Recognition of a DUF3006 family protein by a helical minibinder

This site asks one small protein to complement two kinds of surface. The target, a DUF3006 family protein from Halobacteriales, presents a helix that mixes basic and hydrophobic side chains, alongside strands and loops rich in carboxylates. A binder must cover the nonpolar patches while accommodating the charges around them. All structures and binding effects described here come from computation, not laboratory measurement.

Target sequence: MIPDGRYVAVVDRIEDGLAAVIPESDDEALEELLVDPEALPQPARHADAVLDIVVADGELSEATYDAEETERRKETTQSRFDRLSKRPPKDEEDDEES

Starting binder, 77 residues: SRRRRRRRALERFLYASAEHFRRKGRESIAEGLERVAETAPDDEIDVIFEEVLAGLAPPHERARFAEEIAELERLLQ

In silico complex, binder last:
Amino acid sequence: MIPDGRYVAVVDRIEDGLAAVIPESDDEALEELLVDPEALPQPARHADAVLDIVVADGELSEATYDAEETERRKETTQSRFDRLSKRPPKDEEDDEES
Amino acid sequence: SRRRRRRRALERFLYASAEHFRRKGRESIAEGLERVAETAPDDEIDVIFEEVLAGLAPPHERARFAEEIAELERLLQ
């Protein structure tokens, strides 16, 4: 189903001892690849980790962690939803700024 | 009424999205989405919808919510 090639992918979740890796294709909904978390770079063994992957014969054959893109997406998503949700004030590190 | 249906459709979408983010370990986002579902003004439904869609940028994530998205798009016409 998924053609051989290189993809940007995201770890969607890790549960029940499996990592669900979702390849991103333009307007195509690709099925997740269920892999052993040990097949992923150790820093990428968490939800939302961005990977560059190689698919061969319908299987994940290589995975490289893109830490910069992971952090960029995480910050963008967090900022968007924080602005949207208007989080209640908390007395933590934010207090040092007032 | 259409206003009430829009509100319920937004709530359904936001709670589904919150569950998705909670499953991914993004608890603060999930809690924020639930709070928005409970407090959002009716005149901001379209803006909130667009912001949440932008946060579900990967096509696979949007596909998870295709029914909720389609209902909101219809009701916001």

Initially, binder F21, I29, L33 and V52 gather around target F81, while binder R26 meets target K74 and Q78. On the other surface, binder K24 and R64 pair with target D48 and D12, respectively, and binder H60 rests on target I22. Each trial mutates the binder's parent sequence, the best design so far.

1. On the matter of S17V+D43E+A63R, binding is predicted to improve. Binder positions 17 and 43 make no steady target contact before or after. In helix 4, R63 reaches target loop residue A29, which alanine did not. The longer side chain plausibly extends the interface, although its contribution is not isolated. All three mutations enter the parent sequence.

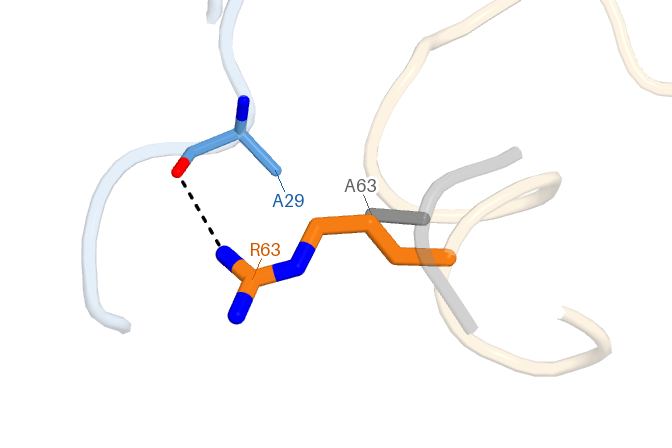
Binder A63R beside target A29, with the old side chain gray, the new one orange and the target blue. Only one of the repeated predictions is pictured each time, with dashes for its possible hydrogen bonds; a bond that most other predictions lack is treated as absent in the text.

2. Within the binder, the R35Y+E51I change leaves predicted affinity about the same. In helix 3, I51 keeps glutamate's contact with target L84 and adds target R83, while Y35 gives up arginine's faint touch on target S85 and R87. Either side chain at 51 apparently offers enough hydrocarbon for the leucine. The parent sequence stays.

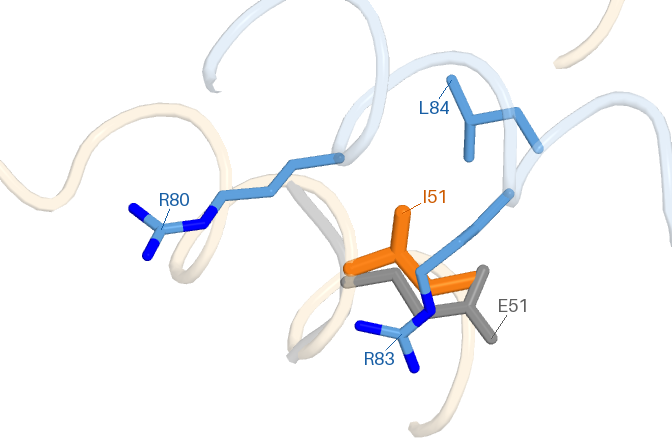
Binder E51I near target R80, R83 and L84, with the old binder laid onto the new pose.

3. The I29L+I48V+A54V variant is predicted to bind less avidly than the parent sequence. Binder L29, in helix 2, keeps target Q78 and F81 but loses T77. The shorter V48 only grazes target L84, while V54 still lies against target R80. These mutations preserve hydrophobicity, so poorer shape matching is a reasonable inference.

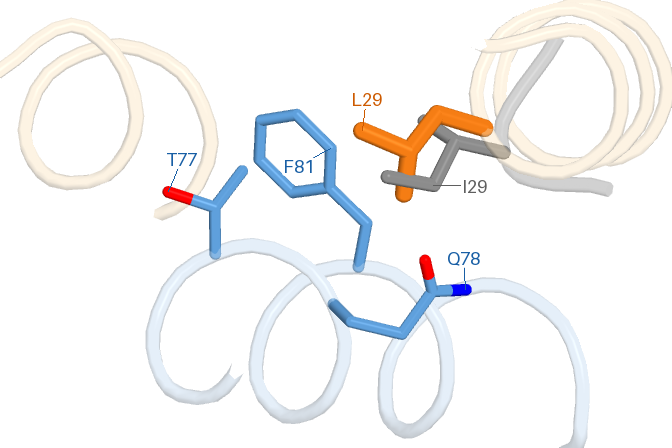
Binder I29L beside target T77, Q78 and F81.

4. R35F+A54M, compared with the parent sequence, produces about equivalent predicted binding. Binder F35 merely brushes target S85. At binder position 54, packing against target R80 gives way to a backbone hydrogen bond with it. Both positions seem peripheral enough to accept larger hydrophobic groups, and neither mutation is kept.

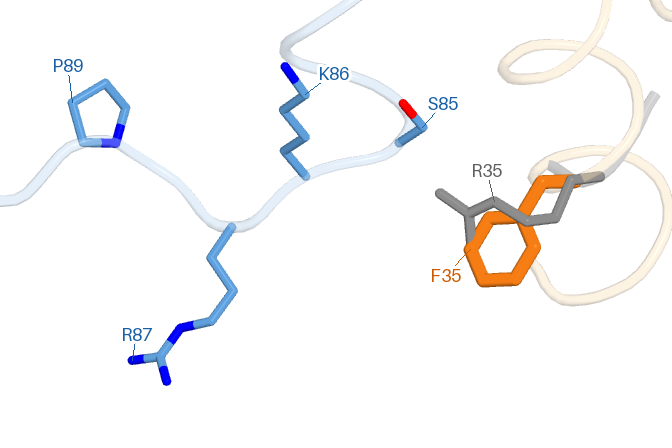
Binder R35F near target S85, K86, R87 and P89.

5. For R23S+P59A, modelled binding is essentially unaffected. Binder S23 loses arginine's salt bridge to target E15, and A59, early in helix 4, loses proline's contact with target E28. Those contacts appear dispensable here, perhaps because water competes well for exposed charged groups. The parent sequence is unchanged.

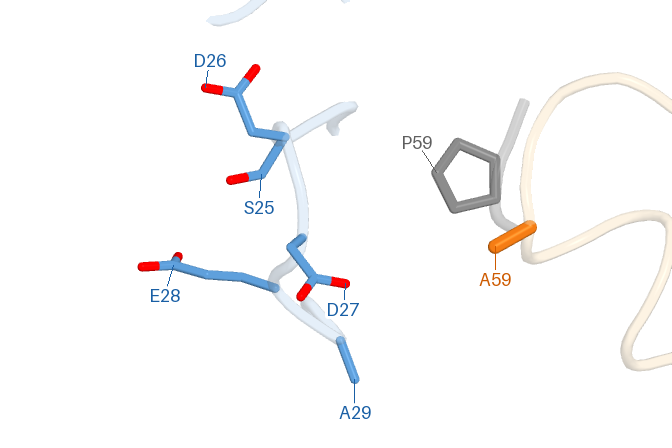
Binder P59A beside the target loop from S25 to A29.

6. Within the binder, R26K+L33K+E43M sharply decreases predicted affinity. No reliable pose emerges, so the new contacts are unknown. In the parent sequence, loop residue R26 hydrogen-bonds to target Q78 and the backbone of K74, L33 touches target F81, and E43 has no steady partner. Lysine may fail to reproduce arginine's hydrogen bonding at 26, or bring charge into a nonpolar cluster at 33.

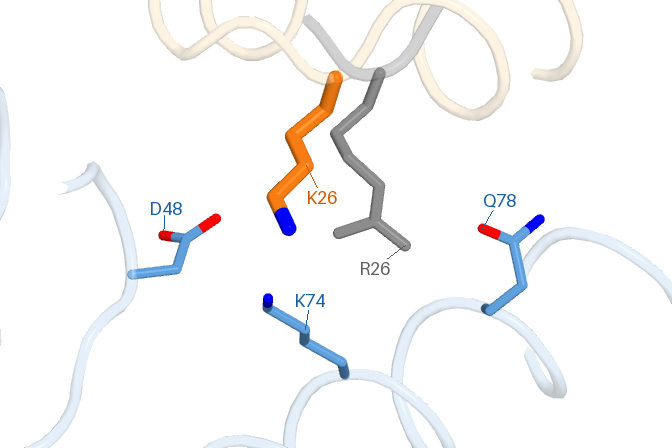
Binder R26K with target D48, K74 and Q78.

7. The I29V+R35Q variant is expected to bind less avidly than the parent sequence. Binder Q35 grazes the target much as arginine did, while V29 retains target Q78 and F81 but no longer reaches T77. Since position 35 tolerated other replacements, suspicion falls on the loss of isoleucine's shape, as in trial 3.

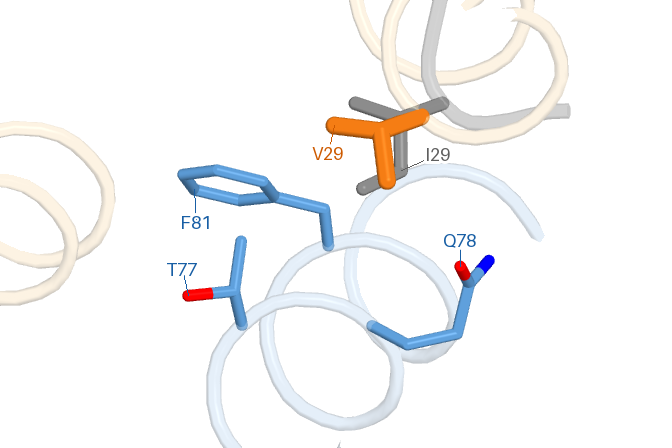
Binder I29V beside target T77, Q78 and F81.

8. F21V+R26D, set against the parent sequence, produces looser predicted binding. In binder helix 1, V21 keeps target F81 but loses T77. Binder D26 scarcely reaches target Q78 and abandons K74, and the pose shifts. Aspartate might seem suited to a neighboring lysine, but it cannot donate the hydrogen bond that arginine gave to that residue's backbone.

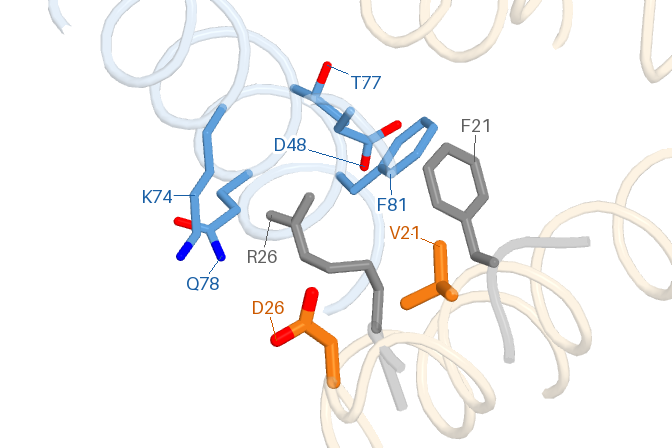
Binder F21V and R26D with target D48, K74, T77, Q78 and F81.

9. With K24R+V52Q, predicted binding suffers greatly. Binder R24 preserves the salt bridge to target D48 and adds contact with A47. Binder Q52 leaves target F81 for L84 and a backbone hydrogen bond with R80. The pose shifts, and binder R26 loses target K74. A polar amide in the hydrophobic cluster is the likelier cause, though the mutations are not separated.

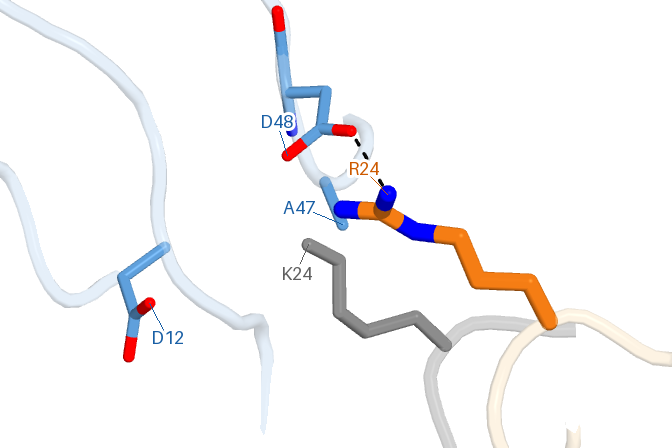
Binder K24R near target D12, A47 and D48.

10. Within the binder, H20N+P58L increases predicted affinity. Position 20 has no steady target contact in either form. In the loop before helix 4, L58 lies against target E24, which proline only grazed, and binder K24 gains target A47. Leucine's reach or a more flexible backbone could help the loop settle. Both mutations join the parent sequence.

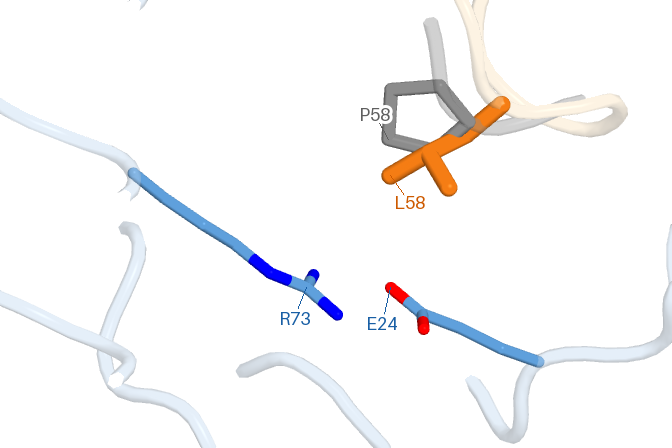
Binder P58L near target E24 and R73.

11. The K24Y+R35H variant is predicted to bind less avidly than the new parent sequence. Binder Y24 retains target A47 but forfeits lysine's salt bridges to D12 and D48, while H35 makes no steady contact. A neutral ring probably serves this acidic patch less well than a cation.

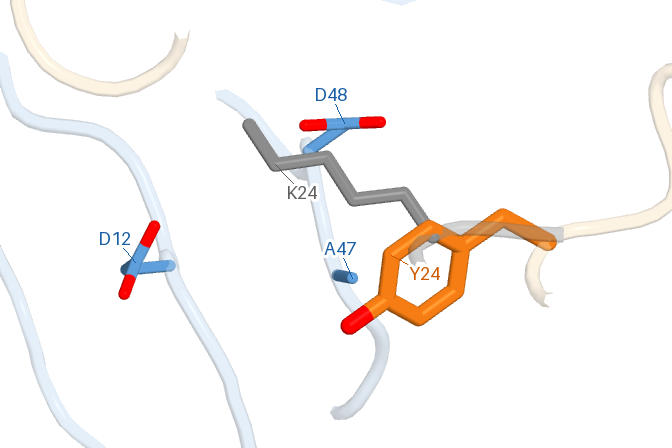
Binder K24Y near target D12, A47 and D48.

12. A54E+P59V, compared with the parent sequence, produces much looser predicted binding. Binder E54 forms a salt bridge with target R80, which alanine only brushed. However, V59 leaves target E28 and A29 and just grazes T77, and binder H60 loses target I22 as the pose shifts. The new ion pair apparently cannot offset the displacement of helix 4.

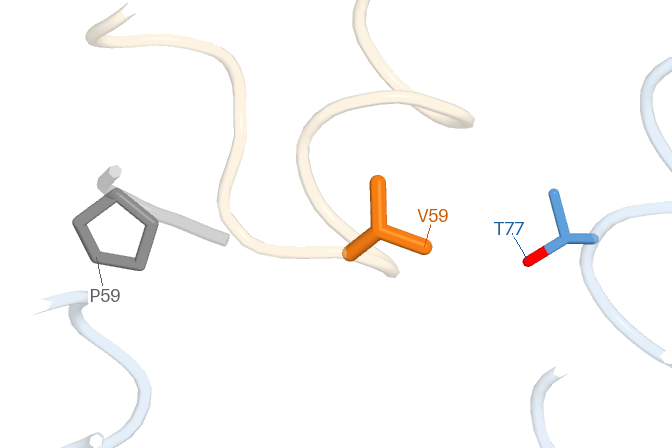
Binder P59V near target T77, with the old binder laid onto the new pose.

13. As for D46R+H60R, computed binding suffers. Binder position 46 stays without a steady partner. R60 keeps histidine's contact with target I22 and adds a hydrogen bond to the backbone of target L30, but binder P59 and R63 lose the target loop around A29. The longer side chain may unsettle its neighbors.

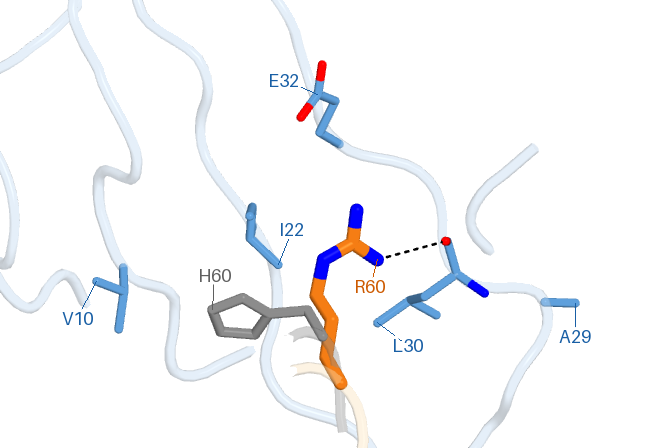
Binder H60R among target V10, I22, A29, L30 and E32.

14. Within the binder, P59E+R63H greatly decreases predicted affinity. Both positions lose target A29, and H63 only brushes target D12. E59 hydrogen-bonds to target T77 but sits near the like charge of target D48, while binder H60 loses target I22. Repulsion and a poorly seated helix 4 may both contribute.

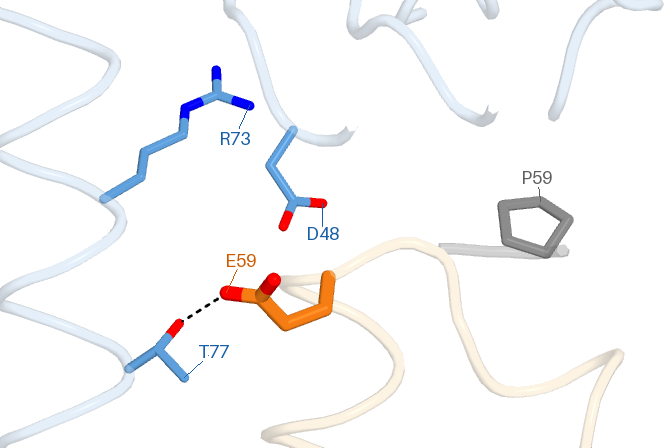
Binder P59E near target D48, R73 and T77, with the old binder laid onto the new pose.

15. The F21Y+I29Y+V52L variant is expected to bind far less avidly than the parent sequence. All three larger binder residues still touch target F81. Y21 loses target T77, Y29 keeps isoleucine's partners, and L52 adds target L84. Yet the pose shifts and binder R26 loses its hydrogen bonds, suggesting an overfilled cluster.

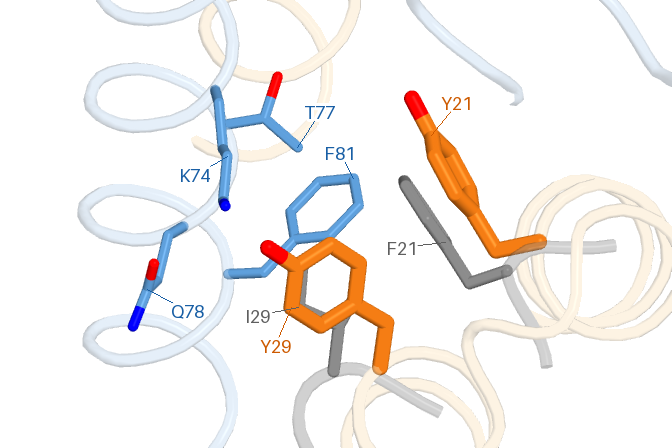
Binder F21Y and I29Y with target K74, T77, Q78 and F81.

16. A54E+A57L, compared with the parent sequence, produces tighter predicted binding. Neither new side chain contacts the target steadily. Instead, binder G55 gains a backbone hydrogen bond with target R80, and L56 settles against target R80 and F81, while binder F21 leaves F81. The benefit may come indirectly, from reshaping the end of helix 3. A54E is evidently tolerable, which points toward P59V as the liability in trial 12. Both mutations enter the parent sequence.

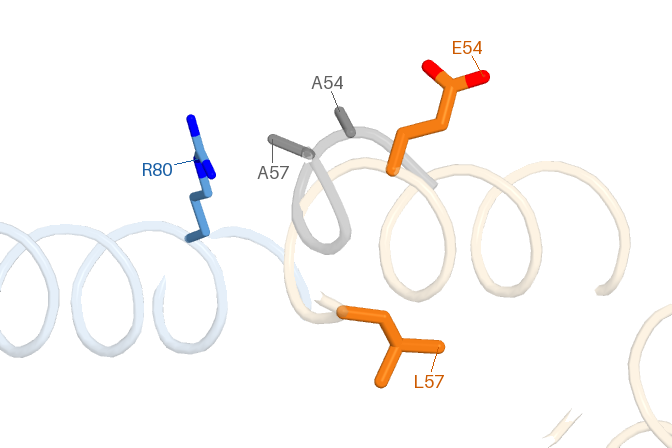
Binder A54E and A57L near target R80.

17. On the matter of R26Y+L33D+G55L, predicted binding suffers greatly. Binder Y26 lies against target K74 and T77 without arginine's hydrogen bonds, and D33 hardly reaches target F81. L55 keeps the backbone bond with target R80 and adds packing. Lost hydrogen bonds and a carboxylate beside an aromatic ring are plausible costs, echoing trial 6.

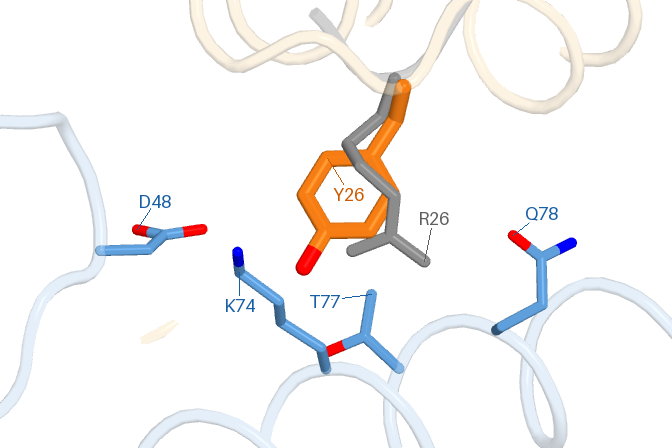
Binder R26Y with target D48, K74, T77 and Q78.

18. Within the binder, I48V+H60R sharply decreases predicted affinity. V48 still touches target L84. R60 retains target I22 but loses the hydrogen bond and packing that histidine now makes with target D12, and the pose shifts. Together with trial 13, this suggests that histidine fits better despite arginine's positive charge, although I48V also appeared in a predicted loss in trial 3.

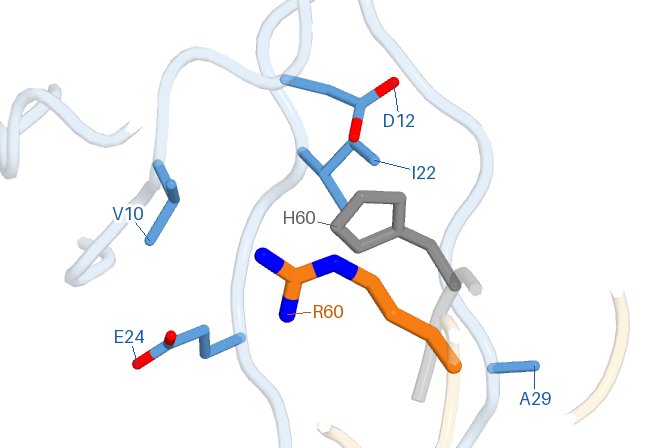
Binder H60R among target V10, D12, I22, E24 and A29.

The best design is that of trial 16, carrying S17V+H20N+D43E+A54E+A57L+P58L+A63R. It is predicted to bind far better than the starting binder, with a confidently modelled interface.

Final sequence: SRRRRRRRALERFLYAVAENFRRKGRESIAEGLERVAETAPDEEIDVIFEEVLEGLLLPHERRRFAEEIAELERLLQ

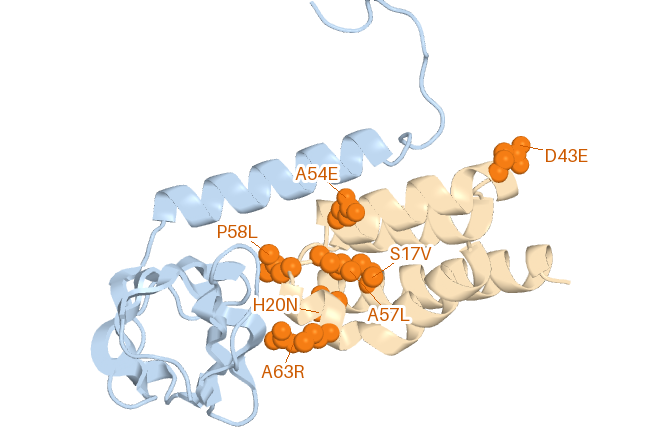
The final complex, with the target pale blue, the binder pale orange and side chains that differ from the start as orange spheres.

Because every trial combines mutations, individual preferences remain inferences. Along the target helix, the predictions favor closely fitted hydrophobic side chains: binder I29, L33 and L56 around target F81, binder F21 against target T77, and binder I48 against target L84, with valine retained at binder position 52. Beside them, binder R26 supplies hydrogen bonds to target K74 and Q78, and the backbone of binder G55 engages target R80.

On the acidic surface, the predictions favor cations at binder positions 23 and 64 facing target D12, and at 24 facing target D48, although the arginine at 23 proved replaceable in an earlier parent sequence. They also favor binder L58 against target V10, a compact H60 against target D12 and I22, and binder P59 and R63 along the target loop at A29. They weigh against polar groups or extra bulk around target F81, replacing binder R26, and valine or glutamate at binder position 59. Above all, they discourage gaining a local contact at the price of displacing the rest of the interface.